The target is bis(5'-nucleosyl)-tetraphosphatase [asymmetrical].

Target sequence: MQYSYGIIPFLKEKSGYNVLLVQHIGGHWSFPKGRMEPQETPLQTAKREVFEETGLTDITVFPNVYFDHYYSFFDREGGLINKRVGFFVGEVYDDTVVLQKAELRNFCWKSVENALRLLTFESDKNILQKAYVHFVKH

Starting minibinder: MTDEEIKKLAKALAEIFKDKKTIGQVFQMYQEISQKVKKDPELSKILKKLFMKLIKELKKLKQ

All structures and outcomes here are computed rather than measured, with each effect judged by comparing predicted interfaces.

## Variant 1: I23S+K56V

In the starting binder, I23 rests against target E37 and R48, and K56 forms a salt bridge with target E103. With I23S+K56V, the design comes out ahead in the prediction and becomes the running best. S23 hydrogen-bonds to target E37, while V56 lies against target Q100. A small polar group may suit the charged surroundings of position 23, but either mutation could supply the gain.

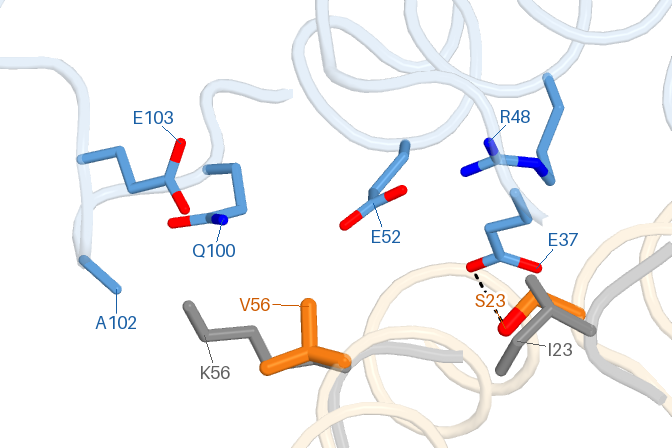
I23S and K56V near target E37, R48, Q100 and E103, with old side chains gray, new ones orange and target residues blue. The close-ups each come from a single predicted structure, whose polar contacts are dashed; the text counts only contacts that most of the models share.

## Variant 2: F27Y+Y30S+K49L

Binder F27 lies across target K47, R48 and F51, Y30 contacts target F51 and T57, and K49 grazes target V98. Predicted affinity is lower after F27Y+Y30S+K49L. Y27 keeps the same partners and L49 settles against target V98, but S30 hardly reaches target F51, and binder M52 loses target T54. Removing the ring at position 30 is the likeliest cost.

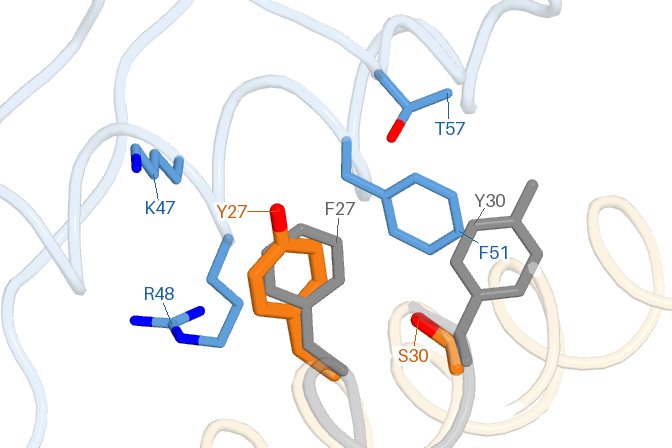
F27Y and Y30S beside target K47, R48, F51 and T57.

## Variant 3: K48L

K48L replaces a binder lysine that touches target G55 and hydrogen-bonds to its backbone. This variant falls behind in the prediction. Leucine contacts target F51 and G55, but its side chain cannot donate a hydrogen bond, and the added packing apparently does not compensate.

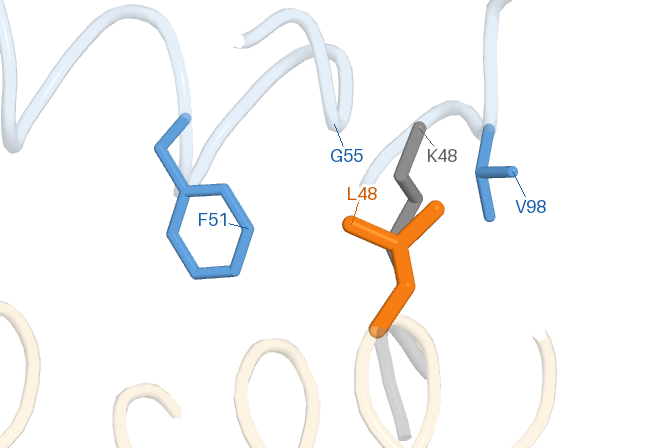
K48L with target F51, G55 and V98.

## Variant 4: S23Q+Q28R+F51L

These mutations alter binder S23, which bonds to target E37, Q28, which has no stable partner, and F51, which meets the target's own F51. Predicted affinity is much lower. R28 gains a salt bridge to target E40 and contact with Q44, and L51 still meets target F51. However, Q23 only brushes the target, and binder M52 and K59 lose their packing against target T54 and E52, respectively. The lost hydrogen bond and the smaller side chain at binder position 51 may both contribute.

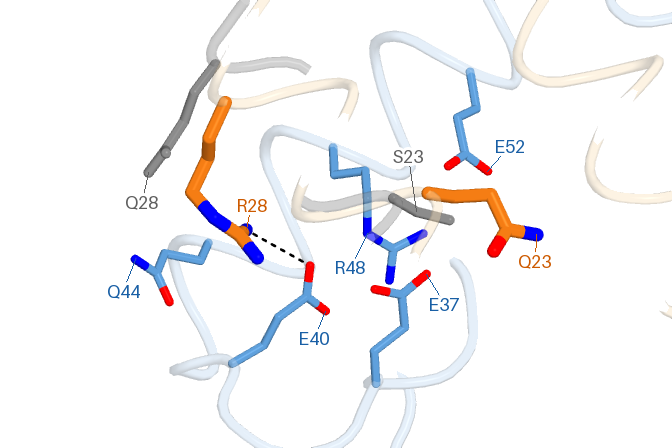
S23Q and Q28R among target E37, E40, Q44, R48 and E52.

## Variant 5: F27D

F27D puts aspartate in place of the binder ring covering target K47, R48 and F51. It comes out far behind in the prediction, with no reliable placement on the target. Although lysine and arginine are positively charged, this patch probably needs a broad nonpolar surface against their long carbon chains and the neighbouring ring.

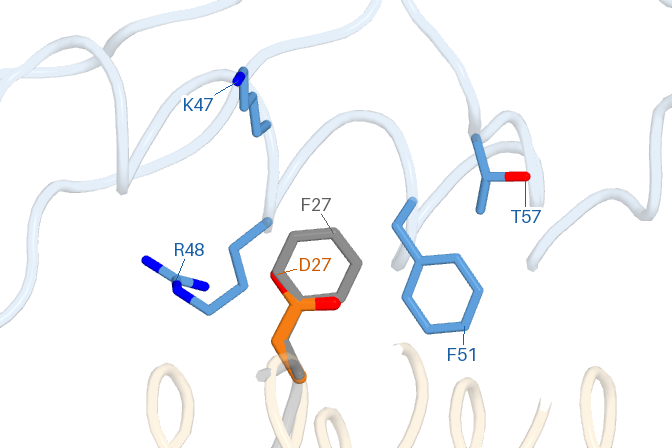
F27D with target K47, R48, F51 and T57.

## Variant 6: G24D+Q28V

Binder G24 only skims target E37, E40 and R48, and Q28 makes no lasting contact. G24D+Q28V leaves predicted affinity essentially unchanged and is not kept. D24 touches target E40 and Q44, hydrogen-bonding to the latter, and binder S23 gains contact with target R48. V28 finds no steady partner. Repulsion between D24 and target E40 may cancel the gains.

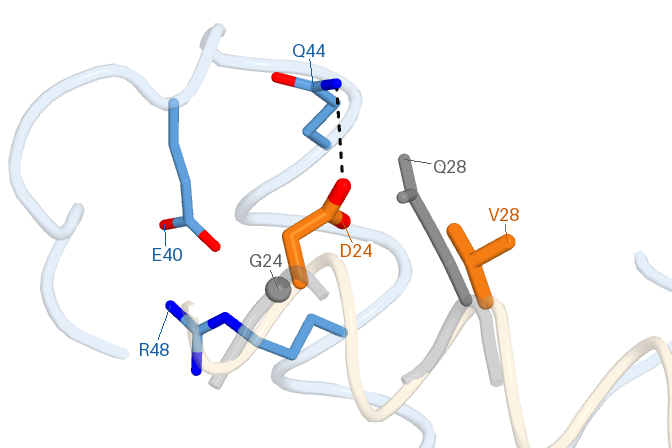
G24D and Q28V with target E40, Q44 and R48.

## Variant 7: K48L+V56Q

K48L again replaces the lysine bonded to the backbone of target G55, while V56Q changes the valine beside target Q100. The pair comes out behind in the prediction. L48 touches target G55 and V98, and Q56 stays against target Q100. Since K48L also loses ground alone, the missing hydrogen bond is a plausible cause.

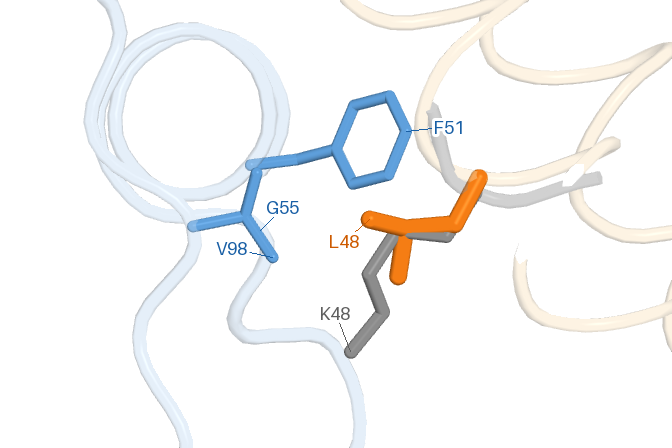
K48L alongside target F51, G55 and V98.

## Variant 8: F27Y+M52G

F27Y adds a hydroxyl to the ring over target K47, R48 and F51, and M52G removes a side chain spanning target F51, T54, G55 and V98. Predicted affinity is far lower, and no dependable binding arrangement emerges. Glycine gives up methionine's packing and tends to destabilize helices, making it the main suspect, though F27Y is never tested alone.

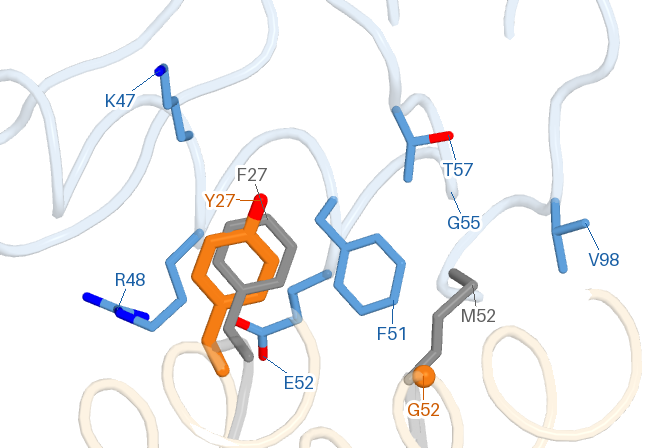
F27Y and M52G with target K47, R48, F51, G55 and V98.

## Variant 9: F27L+K59F

F27L changes the same binder ring, while K59F replaces a lysine that forms salt bridges with target E49 and E52, close to target R48. The prediction puts this variant far behind and leaves its position on the target uncertain. Reduced coverage at position 27, lost charge pairing at position 59, or both could be responsible.

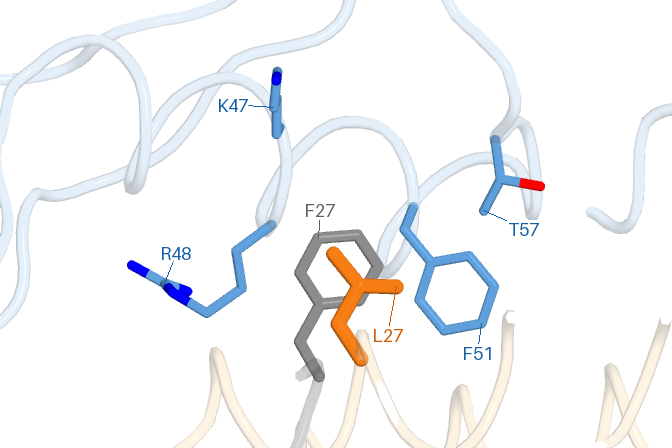
F27L beside target K47, R48, F51 and T57.

## Variant 10: Y30D

Binder Y30, which leans on target F51 and T57, becomes aspartate. Predicted affinity is much lower, and the complex cannot be modelled with confidence. A short, charged side chain is probably a poor cover for the target's phenylalanine, consistent with the setback in the variant containing Y30S.

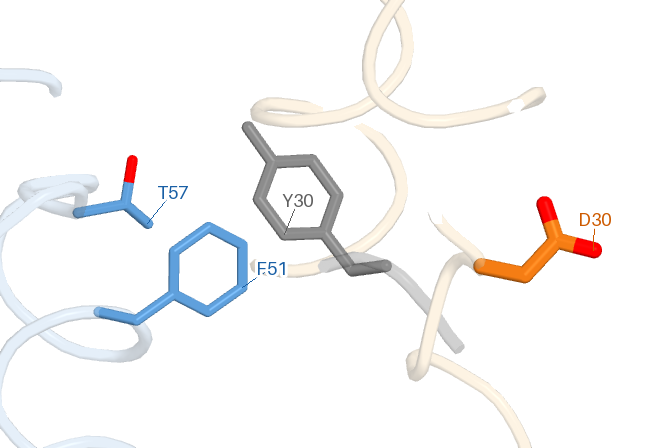
Y30D, laid onto the earlier design's pose, with target F51 and T57.

## Variant 11: G24L

G24L adds a side chain where the binder only grazes target E37, E40 and R48. Predicted affinity is higher, making this the running best. L24 nestles against target E40 and Q44. It likely fills the space that aspartate reaches, without bringing a negative charge next to the glutamate.

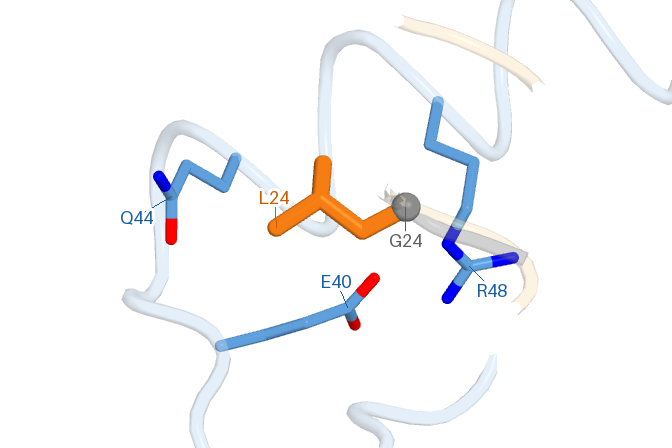
G24L near target E40, Q44 and R48.

## Variant 12: Q31I+K45M+I55L

Binder Q31 and K45 have no consistent target partners, while I55 sits against target F51 and E52. Q31I+K45M+I55L comes out ahead in the prediction, and all three mutations are carried forward. I31 and binder F27 now reach target T57, M45 meets target V98, and L55 keeps the isoleucine's partners. Binder K59 loses a salt bridge to target E37 and its packing against target E52. The wider nonpolar footprint may outweigh these losses, though no single mutation can be credited.

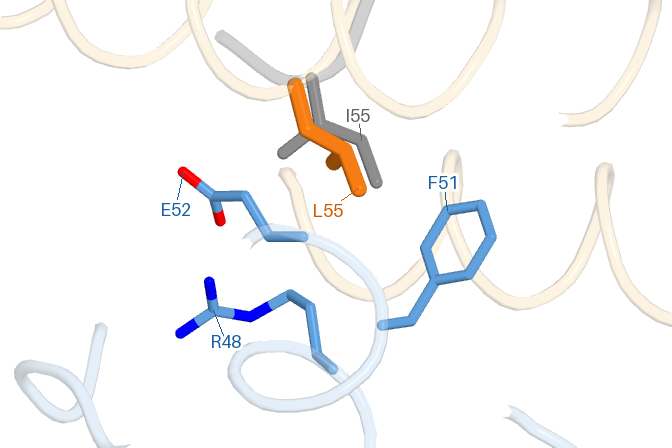
I55L with target R48, F51 and E52.

## Variant 13: L24I+Y30W

Binder L24 contacts target E40 and Q44, and Y30 covers target F51 and T57. L24I+Y30W comes out about level in the prediction, so variant 12 remains the running best. Both replacements keep those partners, and W30 adds a hydrogen bond to target T57. That gain may be offset as binder F27 and I31 lose target T57, and binder S23 loses target R48.

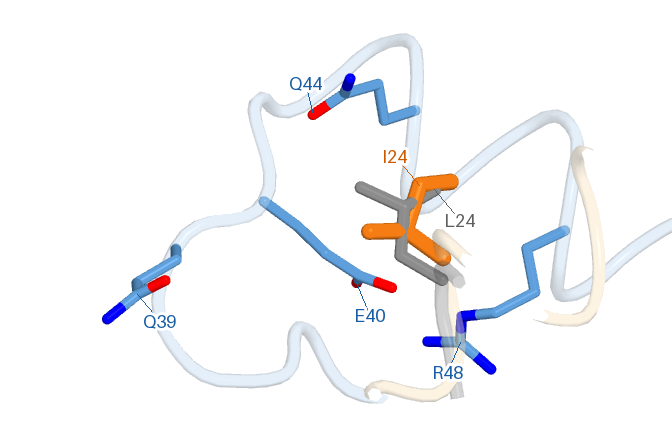
L24I among target Q39, E40, Q44 and R48.

## Variant 14: F51M+M52L+L55N

Binder F51, M52 and L55 all press against target F51, with M52 also reaching target T54, G55 and V98, and L55 target E52. Mutating them together leaves predicted affinity far lower. M51 scarcely meets the target ring, N55 retains only target E52, and L52 trades target T54 and G55 for E52. Binder F27, M45 and K48 also lose contacts. The nonpolar cluster around target F51 appears to loosen.

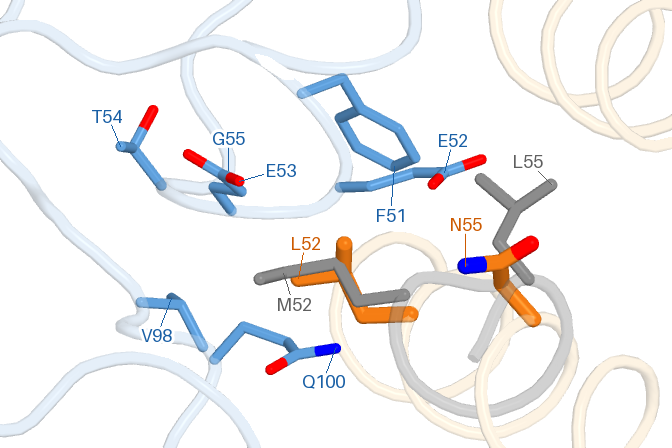
M52L and L55N with target F51, E52, T54, G55 and V98.

## Variant 15: L55I+V56K

L55I+V56K restores two starting residues, where L55 touches target F51 and E52 and V56 touches target Q100. Predicted affinity hardly moves, and the running best stays. I55 holds the same partners, K56 regains its salt bridge to target E103, and binder K59 again rests on target E52. Binder S23 and K48 lose target R48 and F51, respectively. These trades seem to balance, hinting that the earlier gains owe more to other positions.

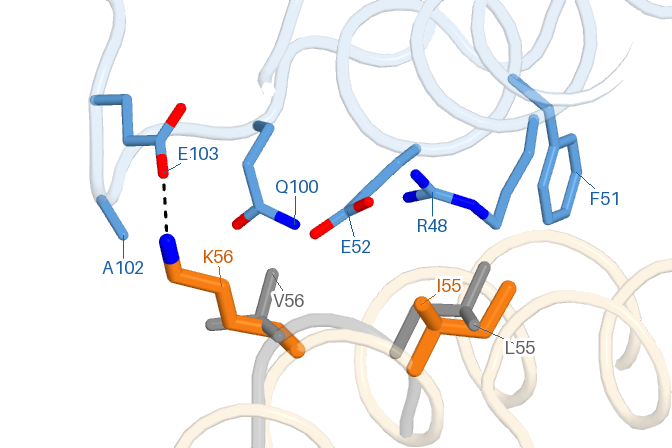
L55I and V56K near target F51, E52, Q100 and E103.

## Variant 16: L24Q+F51R

L24Q changes the leucine against target E40 and Q44, and F51R replaces the binder ring against target F51. The design comes out far behind in the prediction. The binder shifts, with Q24 hydrogen-bonding to target E40 and the backbone of Q44, and R51 touching target F51 and V98 and bonding to their backbones. Binder K59 gains a salt bridge to target E103, but binder F27, M45 and K48 each lose packing. The new polar bonds probably cannot repay the disturbed fit and the cost of a charge in the nonpolar cluster.

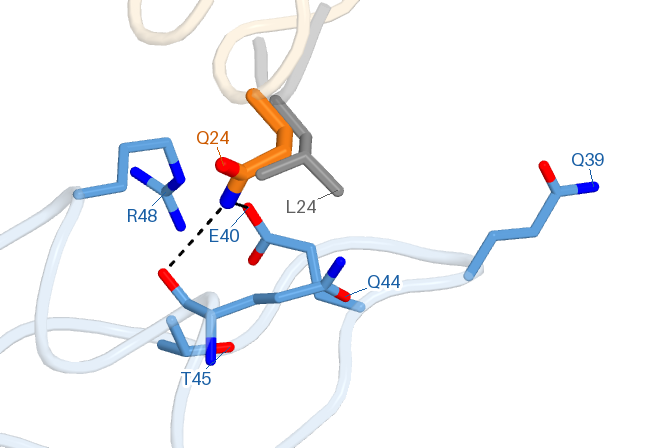
L24Q beside target E40, Q44 and R48.

## Final design and target preferences

The overall best is variant 12, which carries I23S+G24L+Q31I+K45M+I55L+K56V. Its predicted affinity is far higher than the starting design's, and its interface is modelled with confidence.

Final sequence: MTDEEIKKLAKALAEIFKDKKTSLQVFQMYIEISQKVKKDPELSMILKKLFMKLLVELKKLKQ

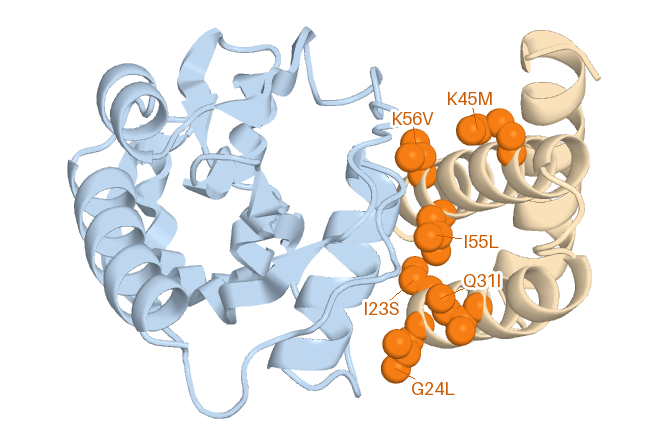
The final complex, with the target pale blue, the binder pale orange and side chains that differ from the start as orange spheres.

The predictions favor a nonpolar cluster around target F51, built from aromatic rings at binder positions 27, 30 and 51, methionine at 52, and leucine or isoleucine at 55. At the rim, they favor a branched nonpolar residue at 24 against target E40 and Q44, and possibly nonpolar residues at 31 and 45 reaching target T57 and V98.

Among polar contacts, the clearest preference is for binder K48, bonded to the backbone of target G55. Support for S23 beside target E37, and for K59 beside target E49 and E52, comes only from combined mutations. Position 56 appears to accept valine or lysine.

The predictions disfavor aspartate at binder positions 27 and 30 and leucine at 48. They also argue against shrinking the central side chains or making them polar, even when new hydrogen bonds form.